Scientist: The target is the KH-like domain of the GTPase Der from Leptothrix cholodnii: RKLPTPQLTRLLLEAVEYQQPKRAGAVRPKLRYAHQGGQNPPIIVIHGNAVEHVTEVYKRYLEARFREHFKLVGTPMRIELRASH

The starting nanobody, numbered sequentially along its chain, is: EVQLVESGGGVVQPGGSLRLSCAASGFTYGPQFMYWYRQAAGIERELIARILSERFTKYVDSVKGRFTISRDNSENTMYLQMNSLRAEDTGLYYCAAELIIDDEYRLIEYWGQGTLVTVSS

Colleague: Every structure and effect on binding here is a computed estimate, presumably reasonable, rather than a measurement.

Scientist: What is your verdict on Gln32Val, Phe33Ile, Asp102Glu and Glu109Lys together: a help, a hindrance, or neither?

Colleague: A predicted help, so this candidate becomes the reference. In CDR1, Val32 gives up hydrogen bonds to target Pro6 and Arg10, while Ile33 keeps target Leu13 but leaves Glu17. Binder Ser53 gains a hydrogen bond to target Glu14. Neither CDR3 edit makes a lasting contact, and no single edit can take the credit.

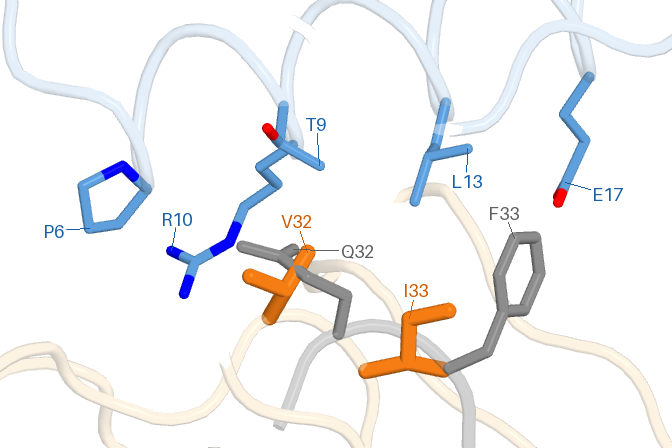
Gln32Val and Phe33Ile near target Pro6, Arg10, Leu13 and Glu17, with old side chains gray, new ones orange and target residues blue. These views use one predicted model apiece and draw its polar contacts as dashes; some don't hold up in repeat predictions, and the text doesn't count them.

Scientist: Does Ser53Phe with Tyr105Thr favour or disfavour binding?

Colleague: It strongly disfavours predicted binding, and no reliable pose emerges. Binder Ser53 loses the hydroxyl suited to bonding with target Glu14, and Tyr105 loses the ring lying against target His35 and His47. Either could matter.

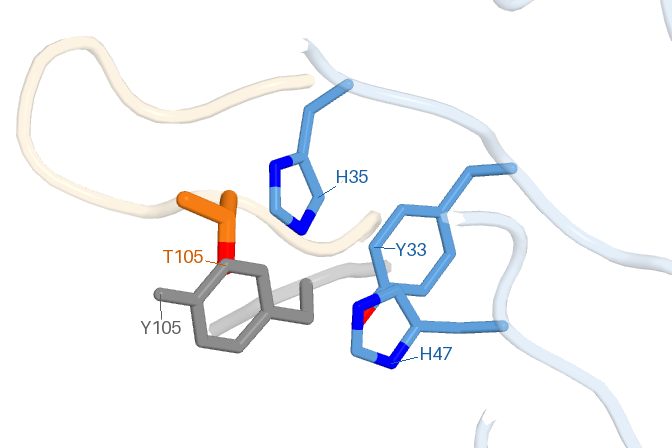
Tyr105Thr beside target Tyr33, His35 and His47.

Scientist: Is the candidate with Leu52Met, Phe56Arg, Thr57Tyr and Arg106Trp tighter or looser than the reference?

Colleague: Much looser, by prediction, with no dependable placement. In the reference, CDR2's Leu52 and Phe56 cover target Leu13, Glu14, Glu17 and Tyr18, while the other two positions only graze the target. Disturbing that helix cover is a plausible cause.

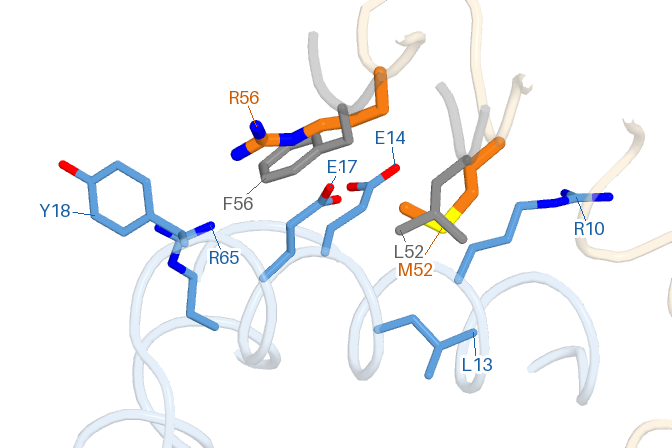
Leu52Met and Phe56Arg beside target Leu13, Glu14, Glu17 and Tyr18.

Scientist: In which direction do Val32Ile and Arg106Pro push binding?

Colleague: Downward, in the prediction. The larger Ile32 rests on target Pro6 instead of Thr9 and Arg10, and Pro106 settles against target Tyr33. Proline restricts the backbone, which may not suit CDR3, though this pair cannot separate the effects.

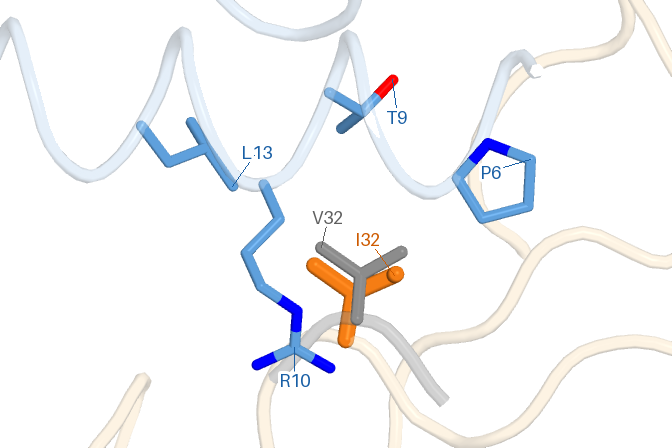
Val32Ile among target Pro6, Thr9, Arg10 and Leu13.

Scientist: Is Ile100Ala a help or a hindrance?

Colleague: A large predicted help, and it joins the reference. This CDR3 position keeps target Pro6 and Tyr33 and trades Thr5 for Thr9. Binder Ile101 gains a backbone hydrogen bond to target Tyr33, and Glu102 bonds to target Thr5. The smaller side chain probably lets the loop sit closer.

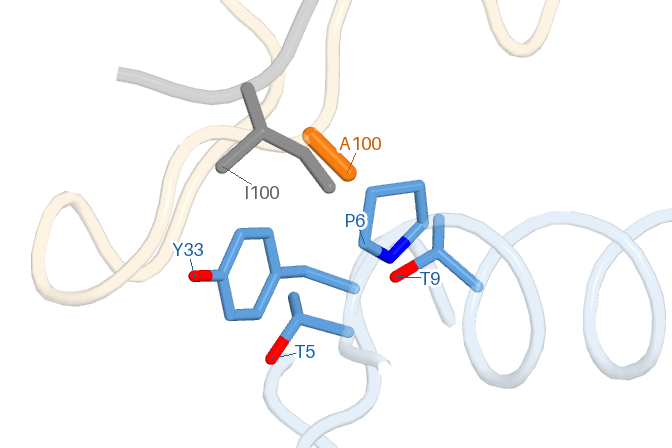
Ile100Ala among target Thr5, Pro6, Thr9 and Tyr33.

Scientist: Comment on whether Val32Asp with Phe56Asn favours binding.

Colleague: It heavily disfavours modelled binding, leaving the pose uncertain. Both edits make nonpolar contacts polar: Val32 lies against target Pro6, Thr9 and Arg10, and Phe56 farther along that helix. Burying aspartate may be costly even near an arginine.

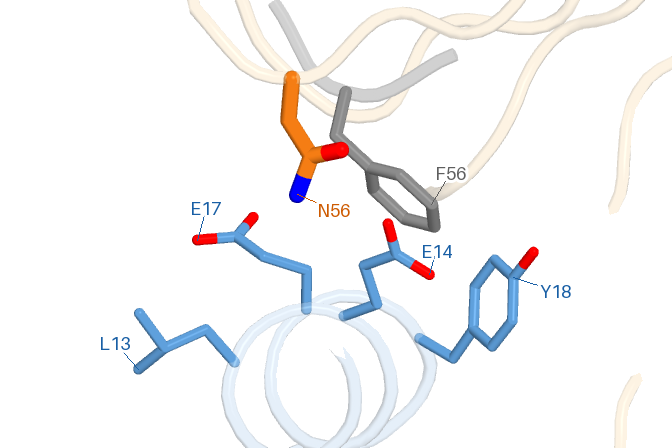
Phe56Asn beside target Leu13, Glu14, Glu17 and Tyr18.

Scientist: Tighter or looser with Tyr29Phe, Pro31Glu, Ser53Lys and Phe56Lys?

Colleague: Far looser is the expectation, with no trustworthy pose. In the reference, binder Pro31 makes a backbone hydrogen bond to target Arg10, and Ser53 and Phe56 meet target Glu14. The new charges look complementary, but evidently do not rescue this combination.

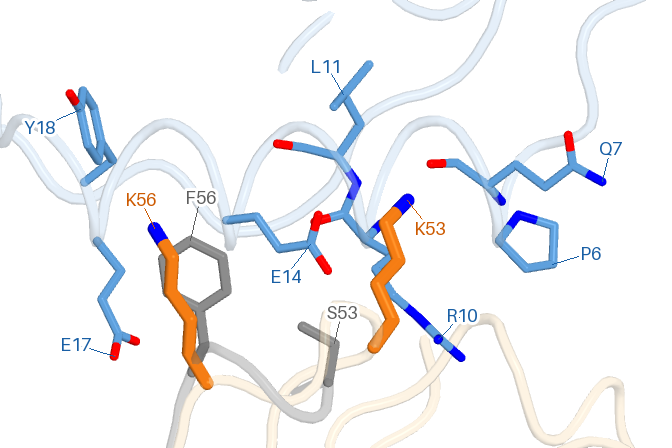
Phe56Lys and Ser53Lys laid onto the earlier pose, near target Arg10, Glu14, Glu17 and Tyr18.

Scientist: Which way does Tyr29Phe alone push binding?

Colleague: Sharply downward, as computed, and the binder finds no convincing placement. Tyr29 in CDR1 rests on target Pro4 and Pro6. Only its hydroxyl is removed, so those packing contacts do not explain the drop.

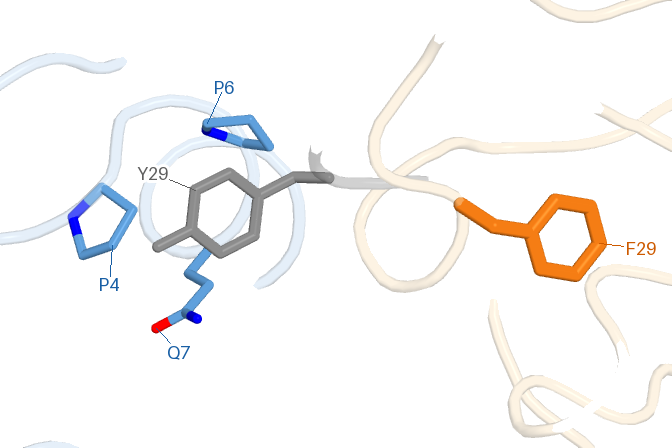
Tyr29Phe laid onto the earlier pose, near target Pro4, Pro6 and Gln7.

Scientist: Your verdict on Val32Ile, Ile33Arg, Ala100Ile and Arg106Pro?

Colleague: A large predicted hindrance. Binder Arg33 still meets target Leu13, but Ile32 leaves target Thr9 and Arg10, and CDR3 loses its hydrogen bonds to target Tyr33 and Thr5. Those arrive with alanine at binder position 100, so restoring bulk there probably contributes.

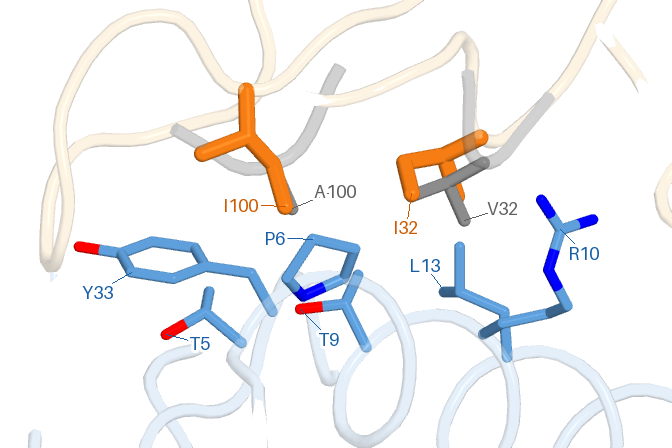
Val32Ile and Ala100Ile near target Thr5, Pro6, Thr9, Arg10 and Tyr33.

Scientist: Does Tyr105Val favour or disfavour binding?

Colleague: It disfavours binding in the model. Valine keeps target Tyr33 and His47 but misses His35. Binder Ile101 and Glu102 lose their hydrogen bonds, although Glu104 gains one. A short side chain seems unable to span this strand surface.

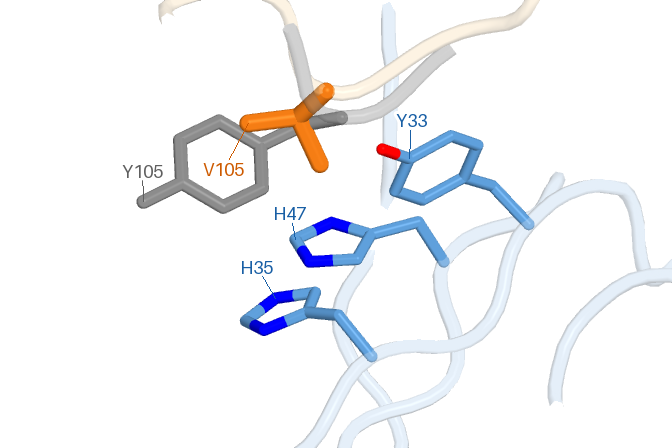
Tyr105Val beside target Tyr33, His35 and His47.

Scientist: Is the candidate with Leu52Gln and Ala100Trp tighter or looser?

Colleague: Predicted to be much looser, without a credible pose. Tryptophan probably crowds the space alanine occupies between target Pro6, Thr9 and Tyr33, while glutamine puts a polar group where leucine covers target Leu13.

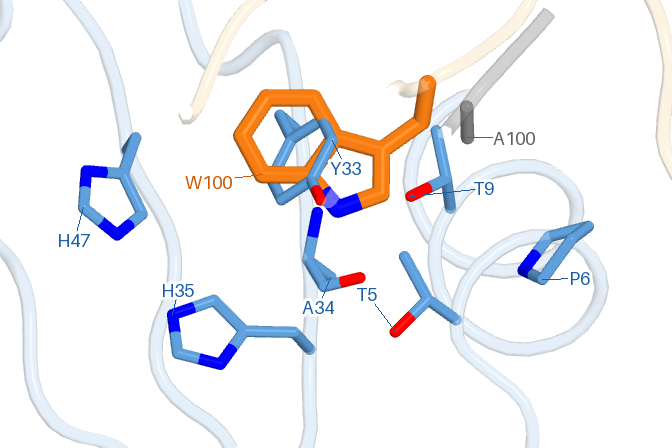
Ala100Trp laid onto the earlier pose, near target Thr5, Pro6, Thr9 and Tyr33.

Scientist: Where do Val32Ile, Phe56Tyr, Asp103Glu and Tyr105Arg push binding?

Colleague: Nowhere much, by prediction, so the reference stays. Arg105 spans target Tyr33, His35 and His47 and hydrogen-bonds to His35, suggesting that reach can substitute for a ring. Ile32 keeps valine's contacts, Tyr56 leaves target Tyr18, and Glu103 has no steady partner. Gains and losses may cancel.

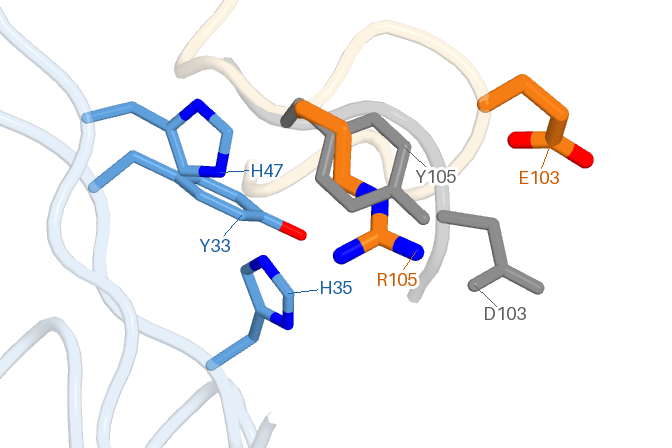
Tyr105Arg and Asp103Glu near target Tyr33, His35 and His47.

Scientist: Phe56His with Tyr105Ser: help, hindrance, or neither?

Colleague: A severe computed hindrance, with the pose unresolved. Histidine offers target Glu14, Glu17 and Tyr18 a smaller, more polar ring, and serine is probably too short to cover the target's histidines.

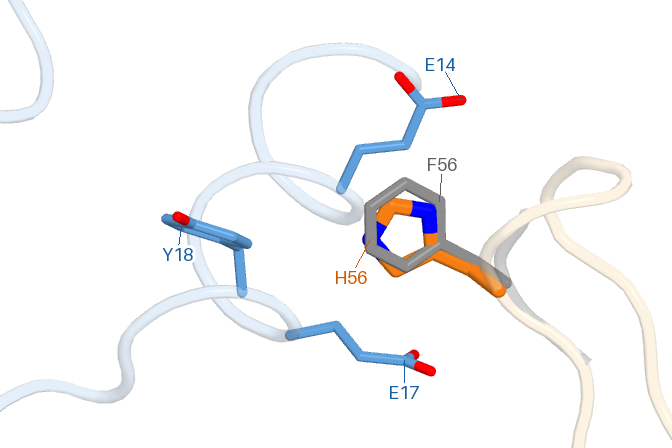
Phe56His laid onto the earlier pose, beside target Glu14, Glu17 and Tyr18.

Scientist: Does Tyr29Thr favour or disfavour binding?

Colleague: Neither appreciably, in the prediction, and the reference keeps tyrosine. Threonine holds target Pro6 but loses Pro4; binder Val32 gains a backbone hydrogen bond to target Arg10 as CDR3 loses bonds. Threonine and tyrosine share a hydroxyl that phenylalanine lacks, which may matter, though no target contact shows why.

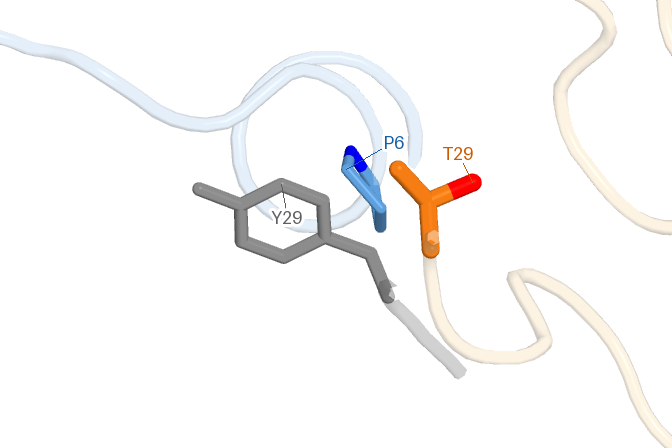
Tyr29Thr beside target Pro6, with the old binder laid onto the new pose.

Scientist: Tighter or looser with Tyr29Phe, Val32Ile, Leu99Phe and Tyr105Gly?

Colleague: Far looser, as modelled. Glycine abandons target His35 and His47, Phe29 loses target Pro4, and Ile32 loses target Thr9, while Phe99 makes no lasting contact. Tyr29Phe is costly alone, and stripping the side chain from position 105 probably hurts too.

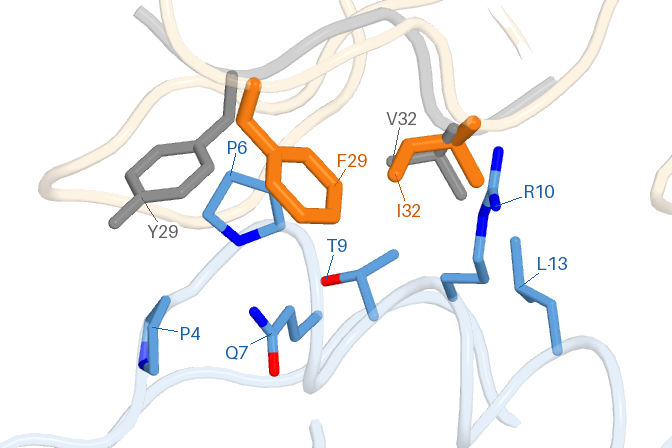
Val32Ile and Tyr29Phe near target Pro4, Pro6, Thr9 and Arg10.

Scientist: In which direction does Leu107Val push binding?

Colleague: Downward, by prediction. Leu107 in CDR3 only brushes target Thr9, Leu13, Arg32 and Tyr33, yet with valine the binder adopts a different pose, placing this residue on target Tyr18. Leucine's light contacts may help set the orientation.

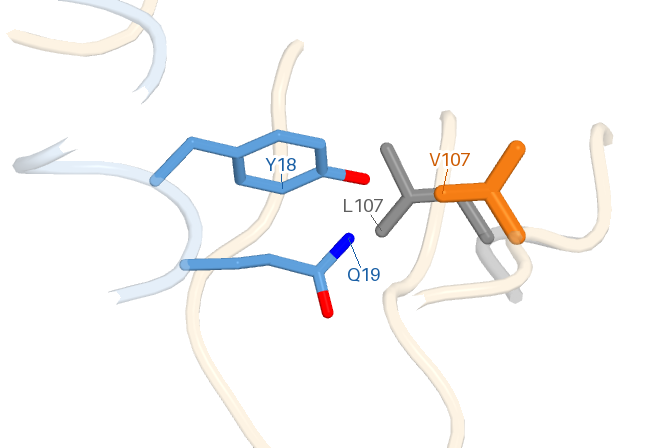
Leu107Val near target Tyr18 and Gln19, with the old binder laid onto the new pose.

Scientist: What is your verdict on Phe56Lys alone?

Colleague: A predicted hindrance. Lysine keeps target Glu14 but loses Glu17 and Tyr18, and forms no salt bridge. Despite its acidic residues, this patch appears to prefer a broad ring to a positive charge.

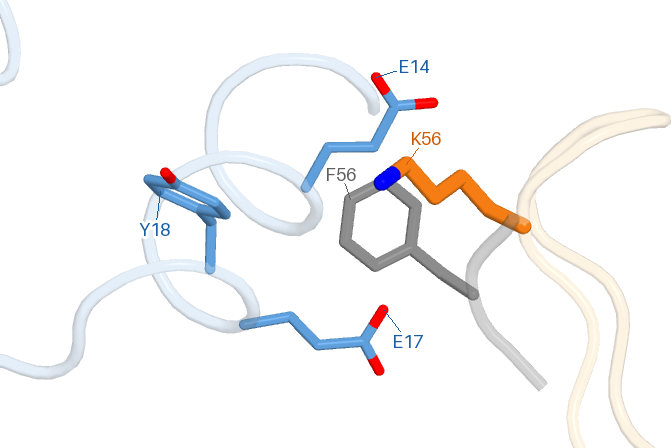
Phe56Lys beside target Glu14, Glu17 and Tyr18.

Scientist: Comment on whether Val32Gln with Ile33Tyr favours binding.

Colleague: It favours predicted binding, and both edits enter the reference. Gln32, the starting residue, hydrogen-bonds to target Arg10 and the Pro6 backbone while lying against Thr9 and Leu13. Binder Tyr33 keeps target Leu13 and adds a hydrogen bond to Glu17. Binder Glu98 gains a salt bridge with target Arg32, though Ser53 loses its bond to target Glu14. Both new side chains combine packing with polar bonds, which may explain the gain, but their shares are unknown.

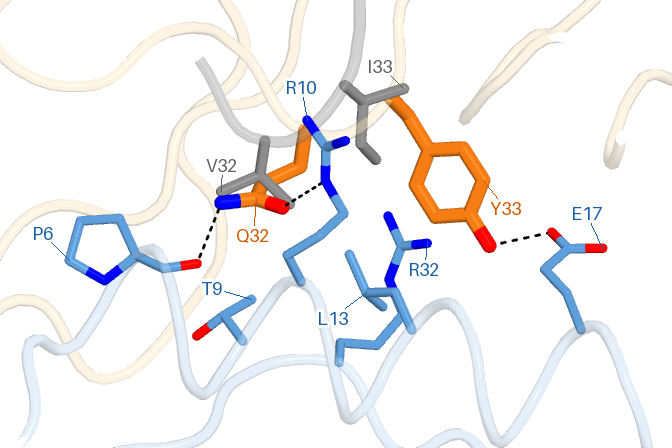
Val32Gln and Ile33Tyr near target Pro6, Thr9, Arg10, Leu13 and Glu17.

Scientist: Is the Arg106Pro candidate tighter or looser than the reference?

Colleague: Much looser, in the prediction. Proline presses on target Tyr33, which arginine only skims, but binder Ile101 and Asp103 lose their backbone hydrogen bonds to it, and the salt bridge to target Arg32 goes. Proline's rigid backbone probably distorts CDR3.

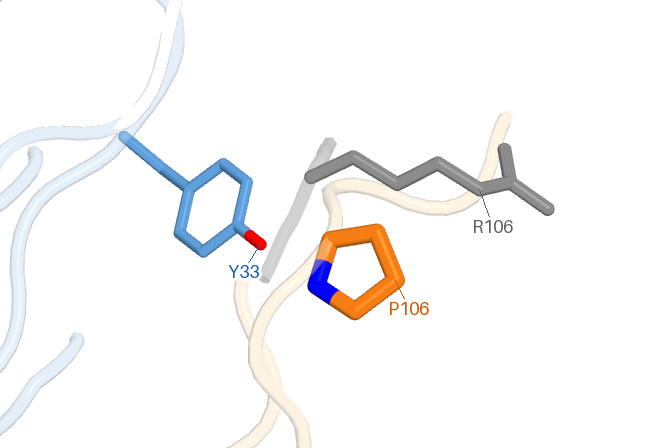
Arg106Pro beside target Tyr33.

Scientist: Which candidate is best overall?

Colleague: The one with Phe33Tyr, Ile100Ala, Asp102Glu and Glu109Lys relative to the start. It is predicted to bind far better than the starting design, with a confidently modelled interface: EVQLVESGGGVVQPGGSLRLSCAASGFTYGPQYMYWYRQAAGIERELIARILSERFTKYVDSVKGRFTISRDNSENTMYLQMNSLRAEDTGLYYCAAELAIEDEYRLIKYWGQGTLVTVSS

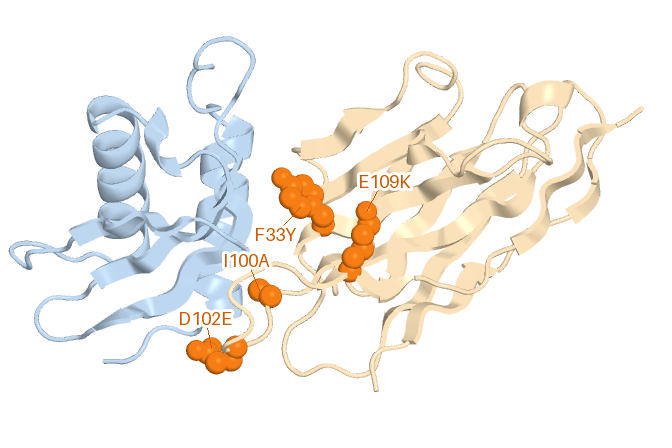
The whole final complex, with the target pale blue, the binder pale orange and side chains differing from the start as orange spheres.

Scientist: What does this target want from a binder?

Colleague: Along the target helix, the predictions favour packing combined with hydrogen bonds, as from binder Gln32 and Tyr33 together, plus nonpolar Leu52 and an aromatic ring at 56. Binder Arg50 and Glu75 add salt bridges to target Glu17 and Arg10, though neither is varied. Binder position 29 accepts tyrosine or threonine.

In CDR3, they favour small alanine at 100, a long or aromatic side chain at 105 reaching target His35 and His47, leucine at 107, and a backbone able to hydrogen-bond with target Tyr33. They argue against phenylalanine at 29, bulk at 100, short side chains at 105, proline at 106, and trading the ring at 56 for a positive charge merely because glutamates lie nearby.